Scientist: The target is a Microbacteriaceae glyoxalase/bleomycin resistance protein/dioxygenase: MVNSLFVNLPIANLKNSVEFFTGLGFTFNPQFTDEQSTCMIVNDNIFIMLLEHAKFESFIEKKIAPKDTAEAIFGLSCDSAEDVRTLCEKAFSLGARKVNEPEDIGFMFSWGFEDLDGHLWDVFWMNPDHILD

The starting nanobody, numbered sequentially along its chain: QVQLQESGGGLVQPGGSLRLSCAASGSLSSINVMGWYRQTPGNQRELVATIASTGYTYYADSLKGRFTISRENAENTVYLQMNSLKPEDTAIYYCKYADIYAGQVRYSYWGQGTQVTVSS

Co-folded model of the target and the binder:
Amino acid sequence: MVNSLFVNLPIANLKNSVEFFTGLGFTFNPQFTDEQSTCMIVNDNIFIMLLEHAKFESFIEKKIAPKDTAEAIFGLSCDSAEDVRTLCEKAFSLGARKVNEPEDIGFMFSWGFEDLDGHLWDVFWMNPDHILD
Amino acid sequence: QVQLQESGGGLVQPGGSLRLSCAASGSLSSINVMGWYRQTPGNQRELVATIASTGYTYYADSLKGRFTISRENAENTVYLQMNSLKPEDTAIYYCKYADIYAGQVRYSYWGQGTQVTVSS
Repeated sequence: MVNSLFVNLPIANLKNSVEFFTGLGFTFNPQFTDEQSTCMIVNDNIFIMLLEHAKFESFIEKKIAPKDTAEAIFGLSCDSAEDVRTLCEKAFSLGARKVNEPEDIGFMFSWGFEDLDGHLWDVFWMNPDHILD
Repeated sequence: QVQLQESGGGLVQPGGSLRLSCAASGSLSSINVMGWYRQTPGNQRELVATIASTGYTYYADSLKGRFTISRENAENTVYLQMNSLKPEDTAIYYCKYADIYAGQVRYSYWGQGTQVTVSS
């Protein structure tokens, strides 16, 4: 039975990434931290491994995707529209790139950012009392 | 590309009613939200009401039940019935269409706006 998800992401500089994600309110598991990598805790069962390029490449025979390409978008749900704004605005102040505009449609609020390494993050809140079919 | 055609604005006296309509055409998704936003001079657009393609509605708290949004089965035409209008409701009313993907608005389109003026 699958119990947890670990997503491994290549990053250019561990110190910069740790500072960025710490600024967004994330924490890290020191048991999986060394000079080139760390484990960011999203929740009890979801983790993002941040690996500097040399370490990431040691696990694969493919090239790391260039910053201007995309294969995935990571979605983060928040408890409120205000939390979405706060998270995204903090990301921008820490160097993230703005890639869309905030959208308020009442029962949902959505925004997002591109992080320091070109990874795309959707950030949203959805009113639990309104469910789309 | 989506096109929006708005109608129904105008001048009314306080306490009066207007019905706005907005028809969407073009490359429409089956999962979408349409709605109305308004803008007064010097301010940003504010949400008035939205209705999802599933029929779920949302209203800004400030309207206190004076406005009703509805959606026609003939597809992609949304109406805003505005009753008990007050001078404070004077604004340009914009129709908006938004495609939704799993918690994200991917695309949105604005109409040209229609003026609503409430004055004696």

All structures and binding outcomes here are computed, not measured in an assay.

Would Val33Ala, in CDR1, be a step backward for this binder?

Colleague: No, a predicted step forward, so it enters the working design. Valine touches the target's Ile105 and Phe107. Alanine keeps only Phe107, while the binder's Tyr56 gains target Asp129. Perhaps the smaller side chain lets that target loop settle closer.

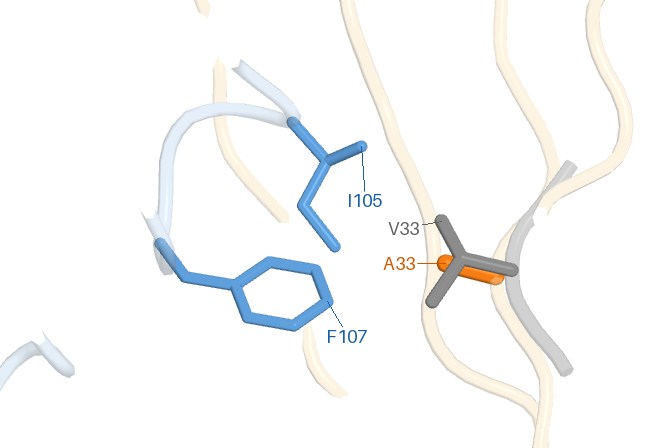
Val33Ala beside target Ile105 and Phe107, with the old side chain gray, the new one orange and target residues blue. Throughout, dashed lines are the polar contacts of just the one model drawn; some don't hold up in repeat predictions, and the text doesn't count them.

Scientist: Rate Lys96Arg with Val105Met, both in CDR3, as positive, negative or null for affinity.

Colleague: Strongly negative, most likely. Lys96 normally forms a salt bridge with target Glu103, while Val105 rests against that glutamate and hydrogen-bonds through its backbone to target Ser110. The mutant cannot be placed reliably, so either larger side chain could be responsible.

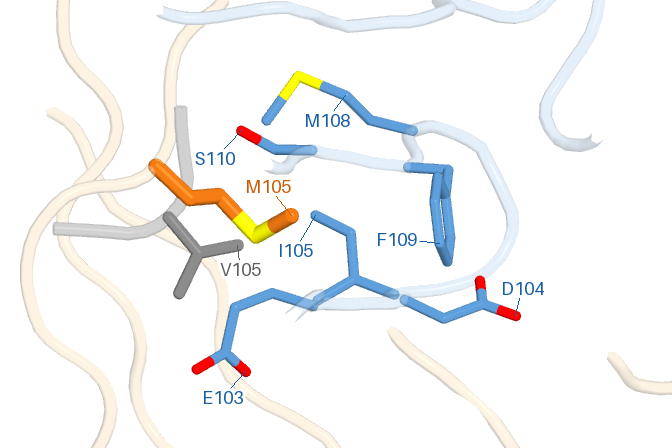
Val105Met near target Glu103, Ile105 and Ser110.

Scientist: Are Tyr101Ile and Gly103Asn, also in CDR3, expected to enhance or reduce affinity?

Colleague: Expected to do neither, so the working design stands. Binder position 101 makes no lasting contact with either side chain. Gly103 only grazes the target's Met108, Ser110, Phe124 and Met126. Asparagine reaches Phe124, but a polar amide may gain little on that largely hydrophobic surface.

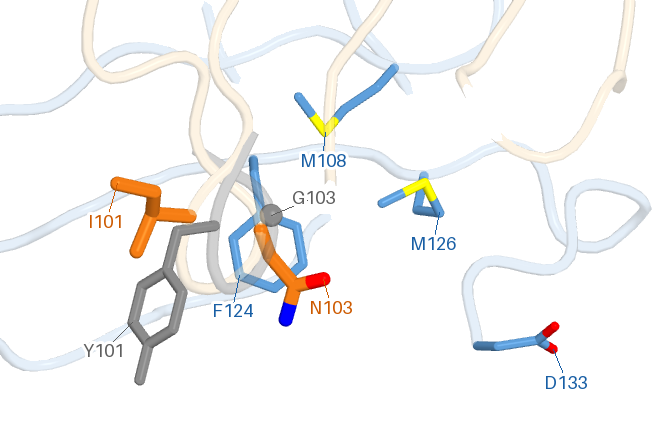
Gly103Asn and Tyr101Ile, with target Met108, Phe124 and Met126.

Scientist: Is the Ala33Gln variant predicted to bind more strongly?

Colleague: No, it appears to bind far more weakly, with no dependable binding geometry. Alanine sits against target Phe107, and a long, polar glutamine probably fits poorly where even valine does less well.

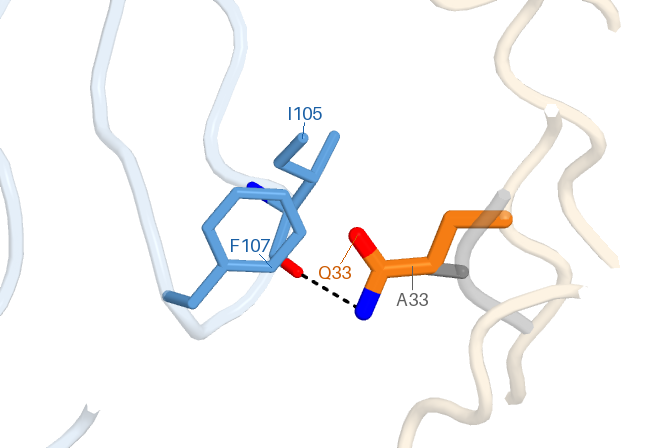
Ala33Gln beside target Ile105 and Phe107.

Scientist: Would Tyr58Leu, in CDR2, set the binder back?

Colleague: Yes, predicted binding worsens sharply, and the model finds no convincing arrangement. Tyrosine lies against target Gly106. Glycine leaves its backbone exposed, which plausibly suits a flat ring better than branched leucine.

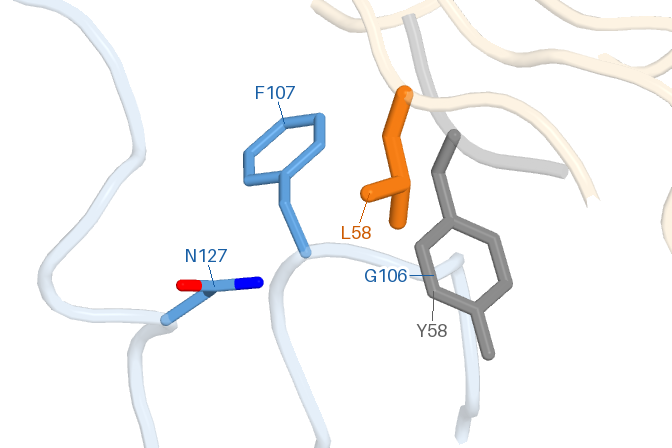
Tyr58Leu near target Gly106 and Phe107.

Scientist: How would you rate Tyr56Asn in CDR2 with Val105Ile in CDR3?

Colleague: Negative for predicted affinity, so neither stays. Tyr56 touches the target's Phe107, Asp129 and His130. Asparagine keeps His130 and hydrogen-bonds to the backbone of target Ile131. The binder's new isoleucine spreads from target Glu103 onto Ile105, Met108 and Ser110, but loses valine's backbone bond to Ser110.

Nearby, binder Gln104 gains target Phe124 but loses its bond to the Trp111 backbone, and binder Ile100 leaves target Ile105. Extra bulk may displace CDR3, though this step cannot separate the mutations.

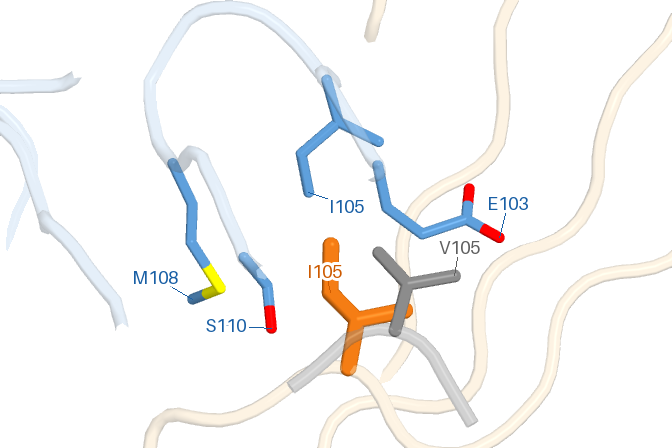
Val105Ile among target Glu103, Ile105, Met108 and Ser110.

Scientist: Should Gln104Tyr, in CDR3, enhance or reduce affinity?

Colleague: It is expected to reduce it. Glutamine hydrogen-bonds to target Ser110 and the Trp111 backbone, and leans on Asp122. Tyrosine retains only the Asp122 contact. These strands seem to favor an amide, which can both donate and accept hydrogen bonds.

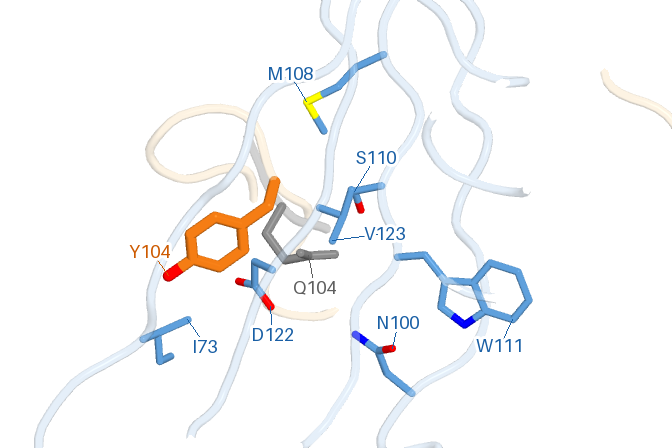
Gln104Tyr near target Ser110, Trp111 and Asp122.

Scientist: Is a variant with Ser30Arg in CDR1 and Gly103Phe in CDR3 predicted to bind more strongly?

Colleague: Yes, it appears to, and both join the working design. Binder position 30 has no persistent contact before or after. Where glycine merely skims the surface, phenylalanine nestles against target Phe124, Met126 and Leu132, and binder Thr54 also picks up target Asp133. Covering that hydrophobic patch is the likeliest explanation, although arginine may contribute.

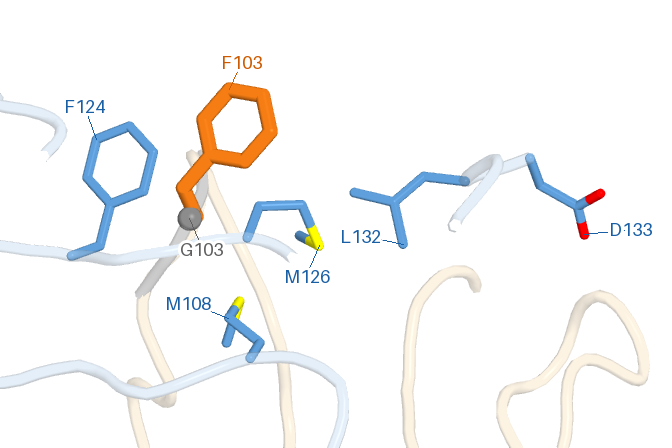
Gly103Phe with target Phe124, Met126 and Leu132.

Scientist: Would Ala33Tyr with Arg106Leu, in CDR3, be a step backward?

Colleague: Yes, a large one in the prediction, which leaves the binder's placement uncertain. Tyrosine may crowd target Phe107, where alanine fits, and leucine cannot reproduce Arg106's salt bridge to target Asp122. Either could account for the loss.

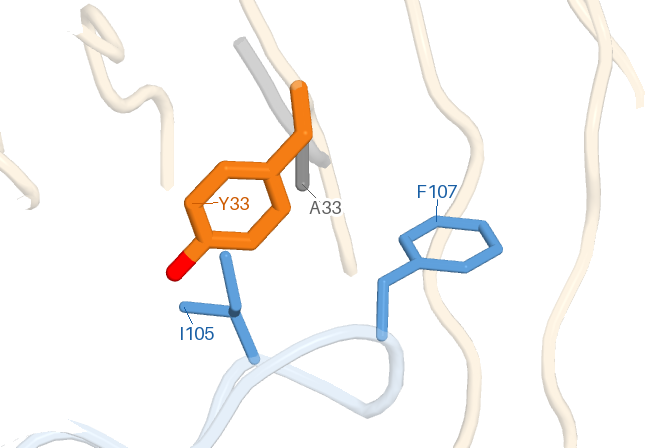
Ala33Tyr beside target Ile105 and Phe107.

Scientist: Positive, negative or null for Thr50Ser in CDR2 with Phe103Val?

Colleague: Very negative for affinity, by the prediction. Serine preserves threonine's hydrogen bond to the backbone of target Ile105 but, lacking the methyl group, no longer packs against that residue. Valine keeps target Phe124 but falls short of Met126 and Leu132.

Binder Thr54 also loses target Asp133, and binder Gln104 swaps its bond to the target's Val123 backbone for bonds to Ser110 and Asp122. Both mutations remove hydrophobic contact, so both may cost something.

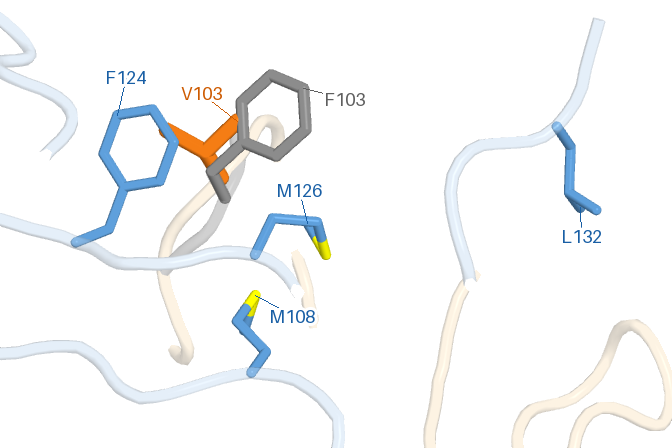
Phe103Val with target Phe124, Met126 and Leu132.

Scientist: What is expected of Gln104Arg with Ser108Arg, both in CDR3?

Colleague: Reduced predicted affinity, despite new salt bridges. Arg104 pairs with target Asp122 but gives up glutamine's bonds to the Trp111 and Val123 backbone. Arg108 replaces serine's hydrogen bond to target Glu103 with a salt bridge.

Meanwhile, binder Arg106 loses its own bridge to Asp122, Val105 loses its bond to target Ser110, and Ile100 shifts from target Met108 to Phe107. The added charges seem to disturb a network that already serves both acids.

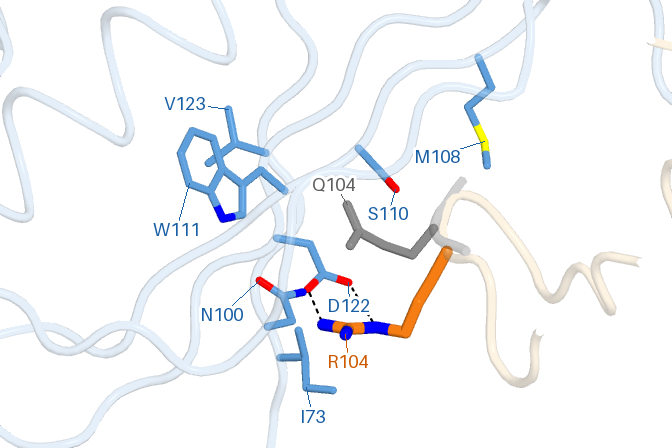
Gln104Arg near target Trp111, Asp122 and Val123.

Scientist: Is Tyr56Asn alone predicted to bind more strongly?

Colleague: No, it appears comparable, and tyrosine stays. Asparagine gives up target Phe107 and Asp129 but keeps His130 and adds a hydrogen bond to it, perhaps an even trade. That points to Val105Ile as the trouble in the earlier pair, although the working design has since changed.

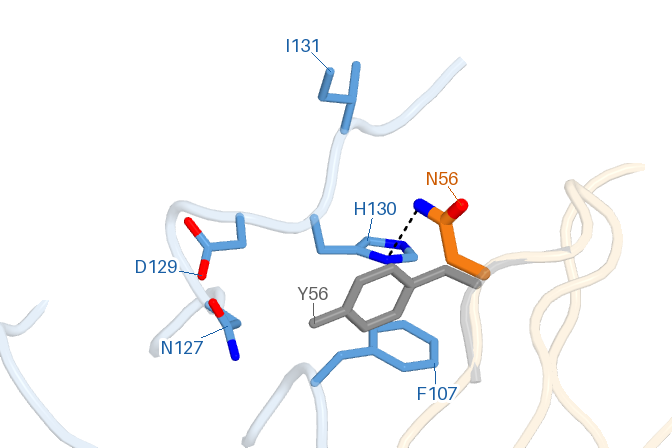
Tyr56Asn near target Phe107, Asp129 and His130.

Scientist: Would Tyr58Leu with Ser108Thr move the binder backward?

Colleague: Yes, predicted binding falls steeply, and no trustworthy complex emerges. Tyr58's ring against target Gly106 is gone, and threonine might disturb Ser108's hydrogen bond to target Glu103. Tyr58Leu is very damaging by itself, so this says little about threonine.

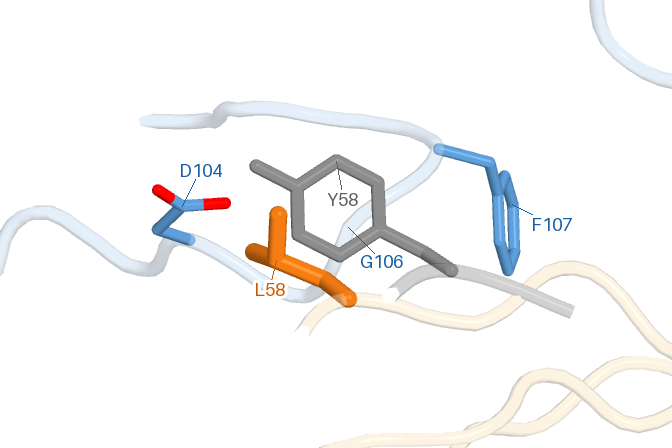
Tyr58Leu near target Gly106 and Phe107.

Scientist: Rate Lys96Arg with Ser108Arg for affinity.

Colleague: Heavily negative, most likely, though the modelled structure is too uncertain to show why. The binder's Lys96 and Ser108 both engage target Glu103, and two bulky arginines might crowd and repel each other there. Both pairs containing Lys96Arg fare badly, which makes it suspect without isolating it.

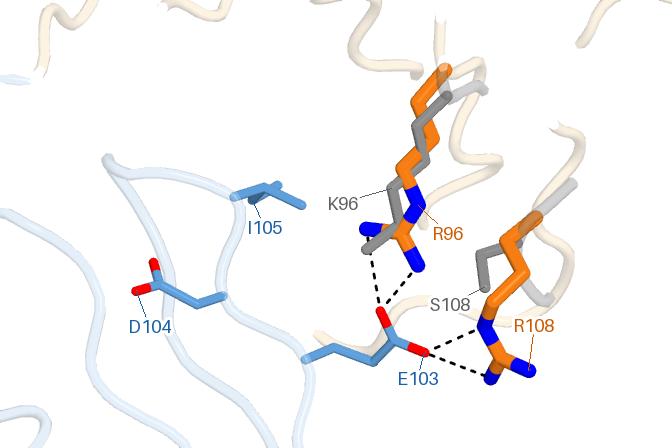
Lys96Arg and Ser108Arg near target Glu103 and Asp104.

Scientist: Are Ala52Gly in CDR2 and Asp99Ser in CDR3 expected to enhance or reduce affinity?

Colleague: Expected to enhance it, so both are kept. Alanine presses on target Phe107, whereas glycine hardly reaches it, and binder position 99 has no stable contact either way. The contacts don't explain the gain. Extra room for Phe107, or less negative charge facing an acidic target, is only a guess.

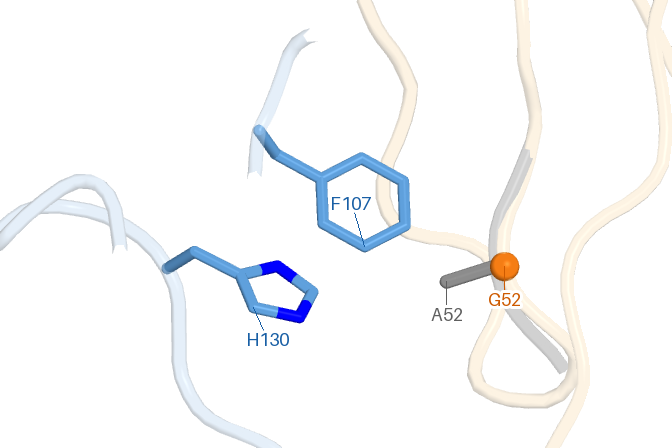
Ala52Gly beside target Phe107 and His130.

Scientist: Which design comes out best overall?

Colleague: The one carrying Ser30Arg, Val33Ala, Ala52Gly, Asp99Ser and Gly103Phe. It is predicted to bind far better than the start, with moderate confidence in its interface.

Its sequence is: QVQLQESGGGLVQPGGSLRLSCAASGSLSRINAMGWYRQTPGNQRELVATIGSTGYTYYADSLKGRFTISRENAENTVYLQMNSLKPEDTAIYYCKYASIYAFQVRYSYWGQGTQVTVSS

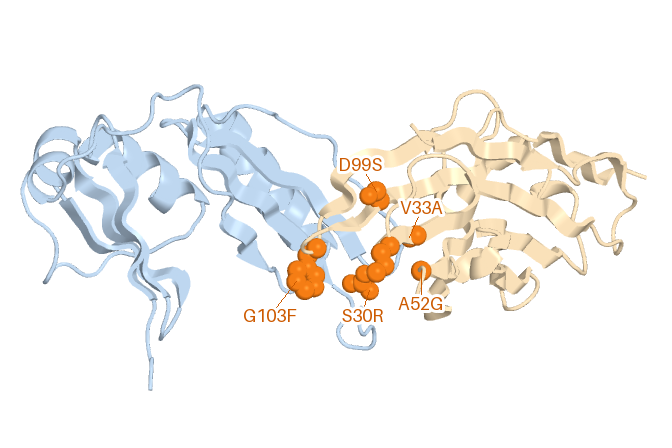
The whole final complex, with the target pale blue, the binder pale orange and side chains that differ from the start as orange spheres.

Scientist: What does this target want from a binder?

Colleague: Along the target loop from Asp104 to Phe107, the predictions favor a small side chain at binder position 33 and an aromatic ring at 58. Binder Tyr37 and Thr50 hydrogen-bond to that loop's backbone, while Leu47 and Ile100 cover its Ile105. Binder position 56 accepts tyrosine or asparagine.

In CDR3, they favor a large hydrophobic residue at 103 over target Phe124, Met126 and Leu132, with Gln104 and Val105 hydrogen-bonding to the target's strands. The best design meets target Glu103 with Lys96 and Ser108, and target Asp122 with Arg106.

They argue against bulk at binder position 33, leucine at 58 and replacing Gln104. More tentatively, since these mutations come only in pairs, they disfavor enlarging Val105, trimming Thr50 or Phe103, and crowding additional arginines around the target's acids.